# Tuning a minibinder against a GFA family protein

The target is a GFA family protein from Roseobacteraceae, possibly a single domain of it: MTLACHCLDCQRMSASAFSLGAMIPASGFRIVKGRPVARPLPGSRRHHFFCPLCMTLLFTKVEGADERVNVRVTLCDDSSWFTPFVETMTQDRLPWAVTPAVHSYDAFPTPAEFQRLLAEFARWGESG

The starting design is a 67-residue minibinder: GERVVEFGFPFTDDDGDVDLMIVLRFPLDDDDADDVRVVAGPRPTLRDPRAFLRALRRAERRRLAAQ

Backbone model:
Amino acid sequence: MTLACHCLDCQRMSASAFSLGAMIPASGFRIVKGRPVARPLPGSRRHHFFCPLCMTLLFTKVEGADERVNVRVTLCDDSSWFTPFVETMTQDRLPWAVTPAVHSYDAFPTPAEFQRLLAEFARWGESG
Amino acid sequence: GERVVEFGFPFTDDDGDVDLMIVLRFPLDDDDADDVRVVAGPRPTLRDPRAFLRALRRAERRRLAAQ
Repeated sequence: MTLACHCLDCQRMSASAFSLGAMIPASGFRIVKGRPVARPLPGSRRHHFFCPLCMTLLFTKVEGADERVNVRVTLCDDSSWFTPFVETMTQDRLPWAVTPAVHSYDAFPTPAEFQRLLAEFARWGESG
Repeated sequence: GERVVEFGFPFTDDDGDVDLMIVLRFPLDDDDADDVRVVAGPRPTLRDPRAFLRALRRAERRRLAAQ
């Protein structure tokens, strides 16, 4: 599921109005070479990983939400295909930071809301 | 074996060698194209983003059906 997050941590981490990524099922996520560097912030439930050569943000893992990895797929040279389906933490949104997200949440979706979003996202490209 | 599609995100050092590689792997249906490995050049590039989004949506549909 493609996502934009407005939370203060995402703003700080990305030096931007929001972070972008895709929630990838963890069973499909593999590091086949190299060792990403984790942000050194003890006690945080969010673990952000960077390329040790160029410091590009690669992916984020959240403790207690191990079924998916938030892969920063907009790291590609061409990201014009990317559109966020959901935006989260709009309570922290910069006033000018508008996204074309289909769904907006002032905080994070509940587990039940997250499951409904996944189901709708799975059909989003089929129906328009 | 299980049919899969893979999407690779390579990161290269100054010598042009791949130093870090992330692979995203999704299952295919029997009616889909054969296994396709999309490997970007020395920088991360997604050559077929529509195929990537289809594969991601399919993976989510399968997970929801298994609940």

Every structure and binding outcome here is computed, and none comes from an experiment.

At the site, the binder's second strand pairs with the target's backbone between G28 and K33. Nonpolar side chains from its first two strands cover a patch that includes target I24, F29, L58 and L75. Its second helix runs past target W81, R68 and F121.

Each variant is built on the best design so far, called the baseline, and compared with it.

## F9L, D19V and R57E

Problem: What happens when two strand mutations accompany a charge reversal on the helix?

Solution: Together, F9L, D19V and R57E are predicted to bind better, and this variant becomes the baseline. Binder R57 lies against target F121 and A122, whereas E57 forms a salt bridge with target R68. On the strands, L9 keeps the contact with target C76, and V19 replaces an acid with a nonpolar group beside target L53. Both the charge pairing and the nonpolar match plausibly contribute, but neither is tested alone.

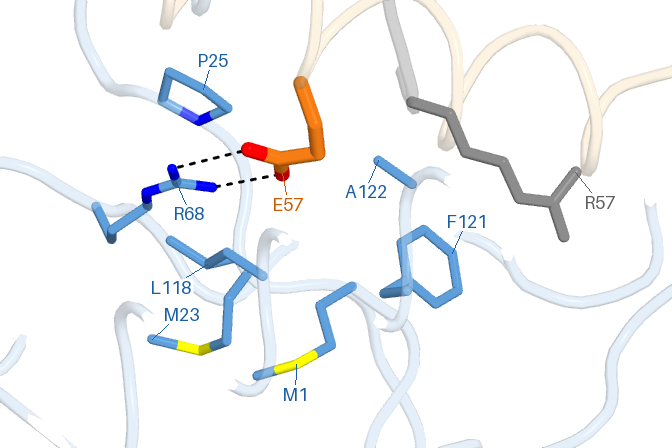
R57E, with the old side chain in gray, the new one in orange, and target residues including R68, F121 and A122 in blue. Here and below, any dashes link polar atoms that lie close in one sampled model; the description keeps to bonds found in a majority of the models.

## L20M

Problem: How does a longer, more flexible side chain fare on the second strand?

Solution: L20M is expected to reduce affinity, so the baseline keeps leucine. Methionine retains leucine's contacts with target G34, P36 and L58 and also reaches R35 and C51. Ordering a flexible chain may carry a cost, but the contacts themselves do not explain the decline.

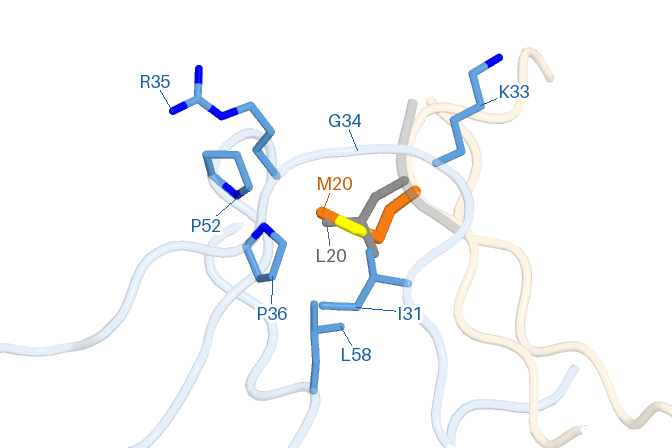
L20M beside target G34, R35, P36 and L58.

## R63T

Problem: What does threonine do in place of arginine near the end of the second helix?

Solution: R63T is predicted to destabilize the complex substantially and is dropped. Binder R63 rests against target S27, while threonine only grazes target R68. The binder shifts, and its F7 and L9 lose touch with target C76. Threonine's short reach and weak preference for helices could both be responsible.

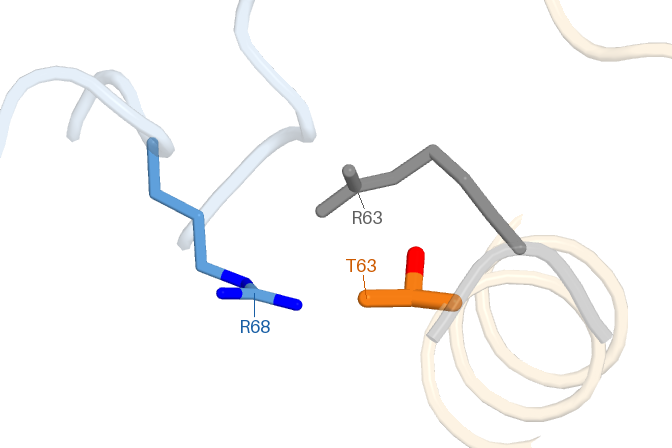
R63T near target R68, with the old binder superimposed on the new pose.

## L56W

Problem: What follows when a helix leucine at the interface grows into tryptophan?

Solution: The L56W variant is predicted to bind far worse, and leucine stays. In the baseline, binder L56 sits against target P25. With tryptophan, the binder has no reliable placement on the target. The large ring may simply not fit, although no dependable structure confirms a clash.

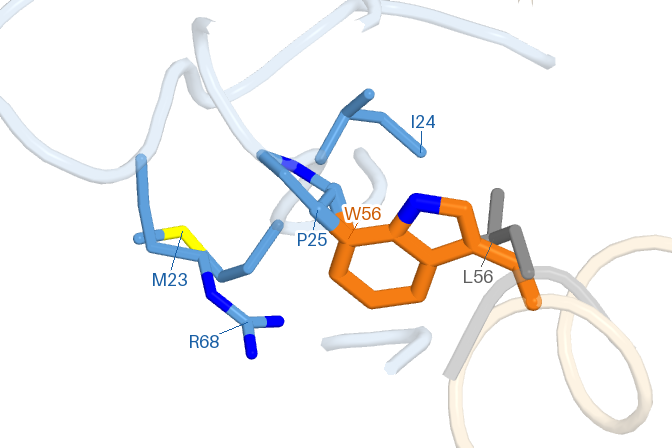
L56W with target M23, I24, P25 and R68.

## L24Q, E57A and R63S

Problem: How does a polar strand residue combine with two shorter helix side chains?

Solution: L24Q, E57A and R63S are expected to hurt badly, and none is kept. In the baseline, binder L24 touches target I24 and F29, binder E57 pairs with target R68, and binder R63 meets target S27. The variant's binding mode is uncertain. Putting an amide in a nonpolar patch and removing a salt bridge both look costly, but their effects cannot be separated.

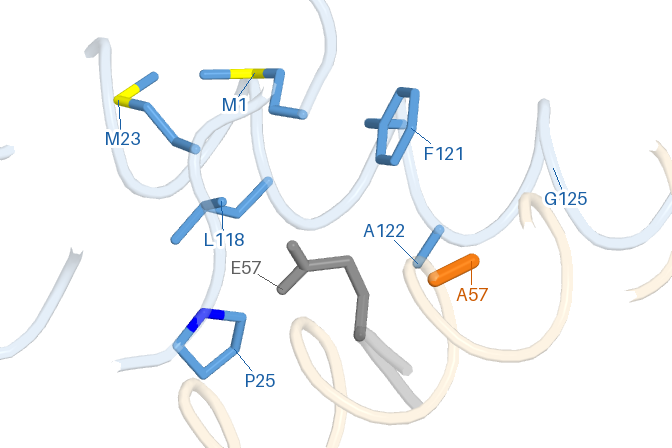
E57A amid target M1, M23, P25, L118 and F121.

## F26W

Problem: What comes of enlarging the aromatic ring on the second strand?

Solution: F26W is predicted to bind worse, leaving the baseline unchanged. Either ring contacts target I24, P25 and G28, so the added bulk finds no new partner. Meanwhile, binder L53 loses its contact with target A22, which suggests that the larger ring disturbs the packing nearby.

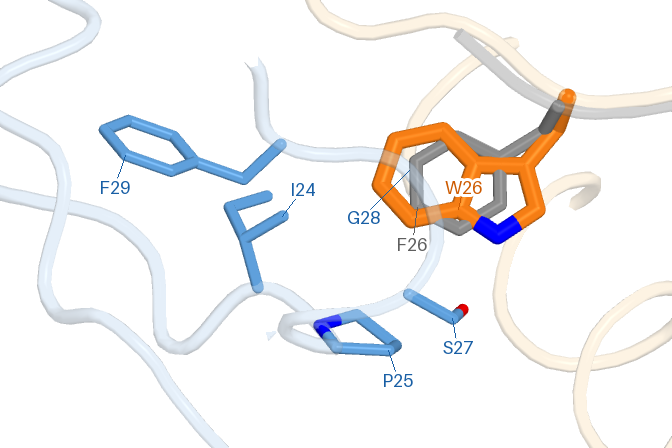
F26W next to target I24, P25 and G28.

## G8A

Problem: Does adding a methyl group to a first-strand glycine matter?

Solution: G8A is expected to enhance affinity and joins the baseline. Neither residue makes a lasting contact with the target. Elsewhere, however, binder F7 now meets target W81, and binder R25 meets target R30. Alanine allows fewer backbone conformations than glycine, so it may work indirectly by steadying the strand.

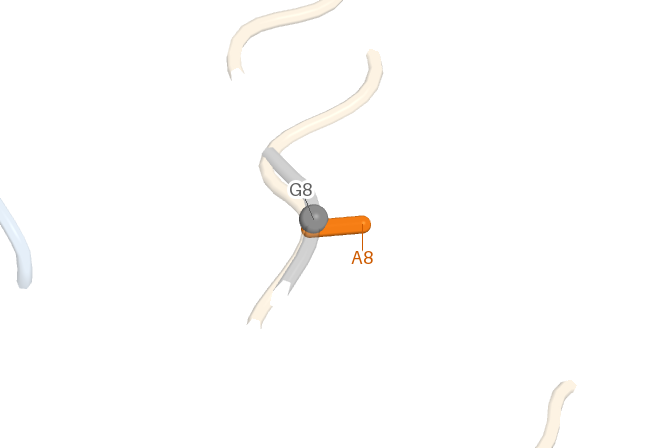
G8A, with no target residue near enough to draw.

## L20K, F26N and L56Q

Problem: What if three nonpolar interface residues become charged or polar?

Solution: A large loss of affinity is predicted for L20K, F26N and L56Q, so the baseline stands. Binder L20 normally lies against target G34, P36 and L58, while binder F26 and L56 both touch target P25. The variant cannot be positioned with confidence. Lost hydrophobic packing is a likely cause, though no single mutation can be blamed.

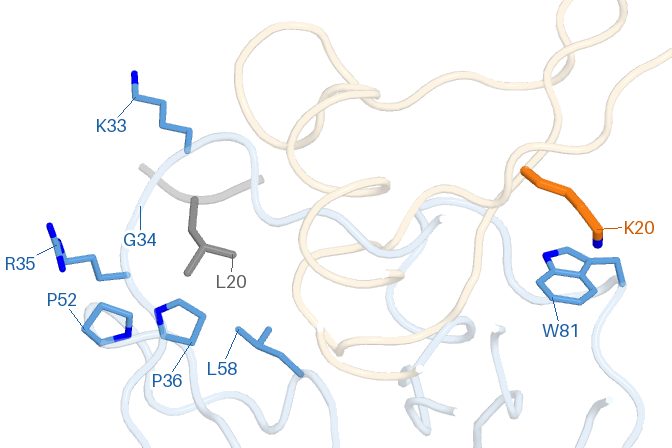
L20K near target G34, P36 and L58, with the variant overlaid on the earlier design's pose.

## R50P

Problem: How does proline behave early in the second helix?

Solution: R50P is predicted to destabilize the complex severely and is discarded. Binder R50 leans on target W124, and the proline variant has no trustworthy bound structure. Proline lacks arginine's reach toward that ring. Directly after binder P49, it might also distort the backbone.

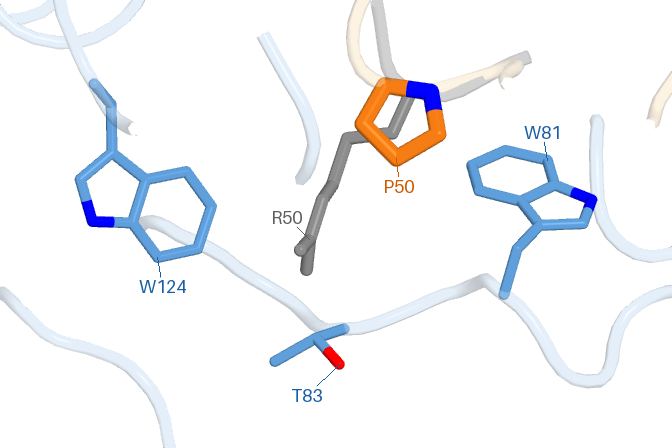
R50P with target W81, T83 and W124.

## R58M

Problem: What happens when a helix side chain stays long but loses its charge?

Solution: R58M is expected to reduce affinity sharply, so arginine remains. Binder R58 donates a hydrogen bond to the backbone of target A122 and forms a salt bridge with target E126. Methionine can do neither, which probably explains why the variant finds no convincing position on the target.

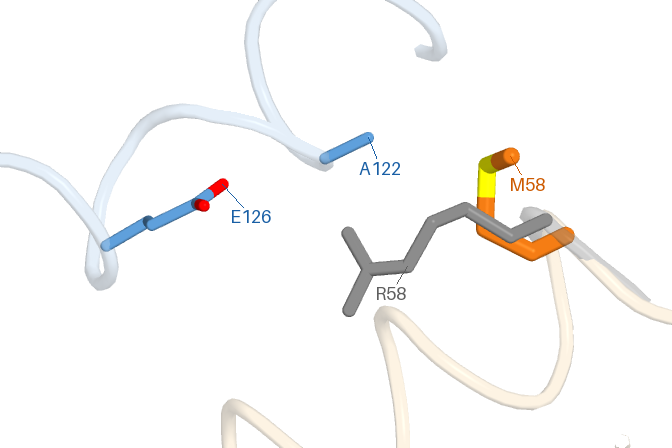
R58M beside target A122 and E126.

## V23L

Problem: What is the effect of one extra carbon in the paired strand?

Solution: With V23L, the design is predicted to bind much worse, and valine is retained. Both residues make a backbone hydrogen bond with target R30 and touch target V32. The differences lie farther away: binder F7 loses target W81, binder R25 loses its packing against target R30, and binder R50 trades target W124 for W81. Valine's branched shape favors strands and may hold the sheet in a more suitable geometry, but the local contacts offer no explanation.

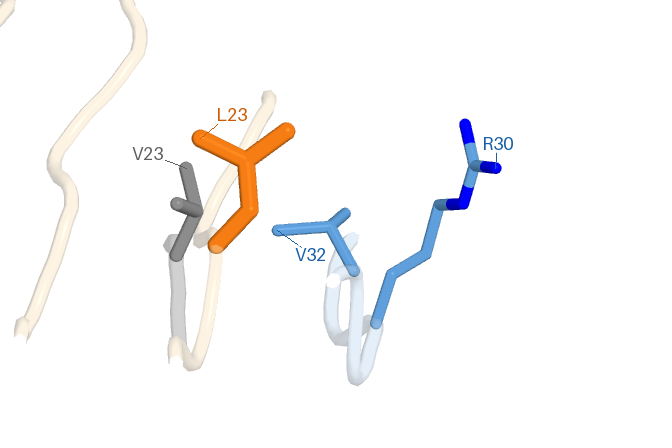
V23L alongside target R30 and V32.

## R50Q

Problem: How does glutamine, neutral and comfortable in helices, compare with arginine at binder position 50?

Solution: R50Q is expected to hurt considerably and is not carried forward. Glutamine gives up the contact with target W124 and finds no stable replacement, while binder F7 loses target C76 and W81. Since glutamine suits a helix, backbone strain is probably not the whole story for R50P. The contact between arginine and the target's tryptophan appears to matter in itself.

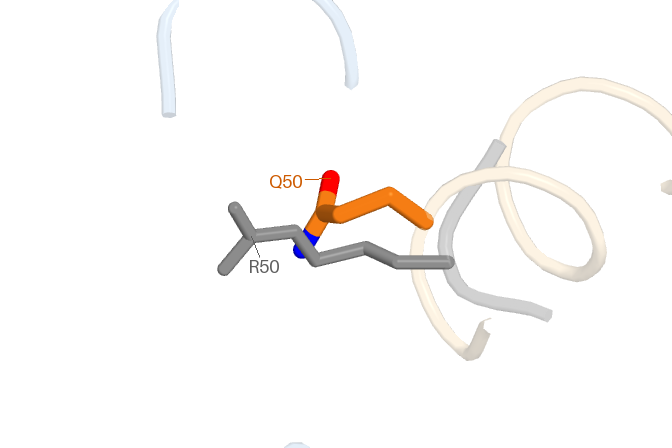
R50Q, with the old binder aligned to the new pose and no target residue close enough to show.

## D13N, L56E and R58K

Problem: What results from neutralizing a loop acid, adding an acid to the helix and exchanging one base for another?

Solution: The combination of D13N, L56E and R58K is predicted to bind far worse and is set aside. Its placement on the target is unresolved. Binder D13 only brushes target L53, so the helix mutations are the likelier causes. L56E puts a charge where leucine meets target P25, and lysine may not reproduce the bonds from binder R58 to target A122 and E126.

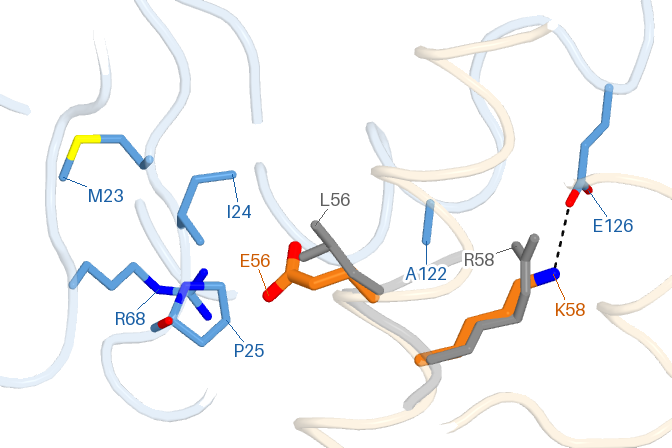
R58K and L56E with target P25, R68, A122 and E126.

## D13W, M21S and R50L

Problem: How do a bulky loop residue, a small strand residue and a nonpolar helix residue perform together?

Solution: D13W, M21S and R50L are predicted to destabilize the complex greatly, and the baseline holds. No reliable arrangement emerges for this variant. In the baseline, binder D13 hardly reaches the target, while binder M21 bonds to the backbone of target V32 and K33 and packs against V32. Replacing binder R50 again removes the partner of target W124, which fits the earlier results, though the other mutations may contribute.

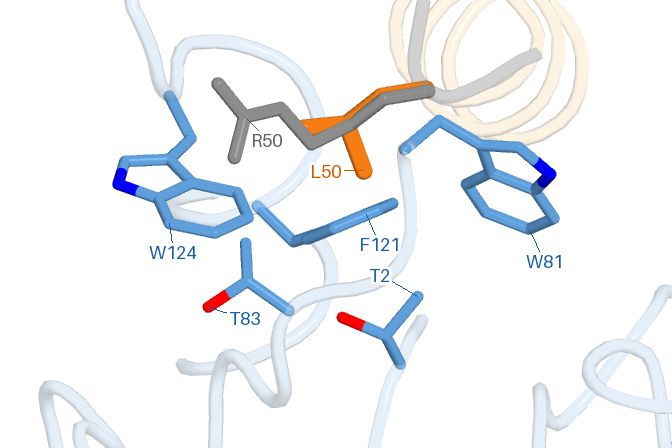
R50L among target W81, T83, F121 and W124.

## F11I, L20M and M21E

Problem: What does L20M do in the company of two other strand mutations?

Solution: F11I, L20M and M21E are expected to help, and all three enter the baseline. Binder F11 contacts target L58 and L75, whereas I11 settles against target C54 and T56. Binder M20 again adds target R35 and C51. Binder E21 preserves the packing against target V32 and the backbone bonds to V32 and K33, which need no particular side chain.

Since L20M alone is predicted to hurt, either its companions outweigh it or its surroundings now suit it. Perhaps the smaller I11 leaves methionine more room near target L58, but no variant isolates that effect.

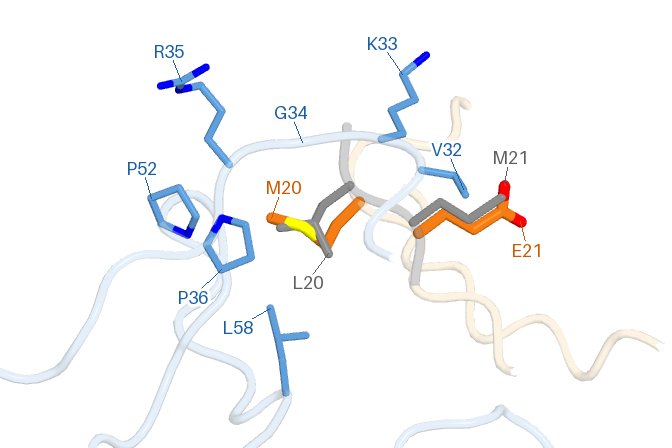
L20M and M21E beside target V32, K33, R35, P36 and L58.

## I11T

Problem: What changes if binder position 11 stays branched but becomes smaller and polar?

Solution: I11T is expected to reduce affinity steeply, so isoleucine stays. Where isoleucine packs against target C54 and T56, threonine makes only glancing contact with target C54 and L58. Binder F7 and L9 regain target C76, but that apparently cannot make up for the lost nonpolar bulk.

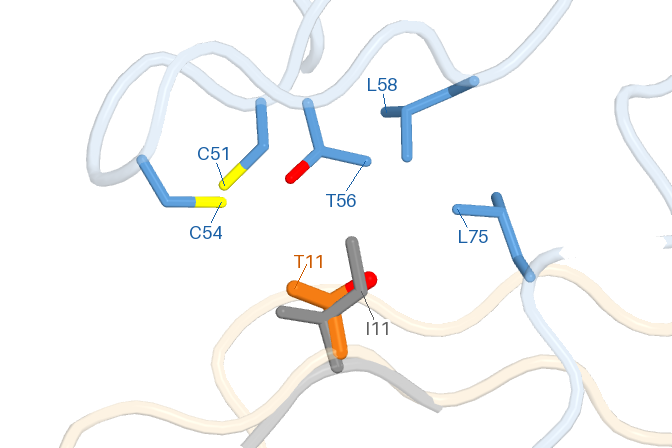
I11T with target C51, C54, T56, L58 and L75.

## The resulting design

The best design overall carries G8A, F9L, F11I, D19V, L20M, M21E and R57E: GERVVEFALPITDDDGDVVMEIVLRFPLDDDDADDVRVVAGPRPTLRDPRAFLRALERAERRRLAAQ

It is predicted to bind far better than the starting design, and its interface is modelled with confidence.

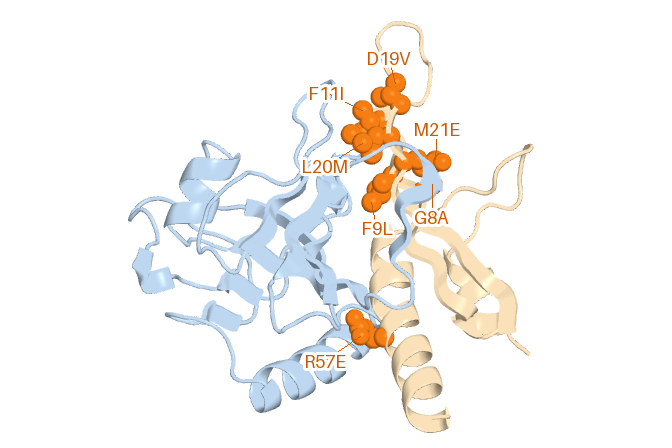
The whole final complex, with the target in pale blue, the binder in pale orange and side chains that differ from the start as orange spheres.

## What this target wants from a binder

The predictions favor a strand that pairs with the target's backbone from G28 to K33, here through binder positions 21, 23 and 25. Valine is preferred over leucine at binder position 23, while 21 accepts glutamate. In the binder's first strand, alanine is favored over glycine at 8 despite making no steady contact.

They also favor nonpolar side chains of the right size. Binder I11 covers target C54 and T56, binder M20 and I22 meet target L58, and binder L24 and F26 meet target I24. Methionine at binder position 20 is supported only alongside I11 and E21.

On the helix, the favored set is binder R50 against target W124, L56 against target P25, E57 paired with target R68, R58 paired with target E126, and R63 beside target S27. The evidence for E57 comes only from combined mutations.

The predictions argue against replacing those three arginines, putting tryptophan at binder position 26 or 56, and introducing polar groups into the nonpolar contacts. Extra contacts alone are no guarantee of better predicted binding.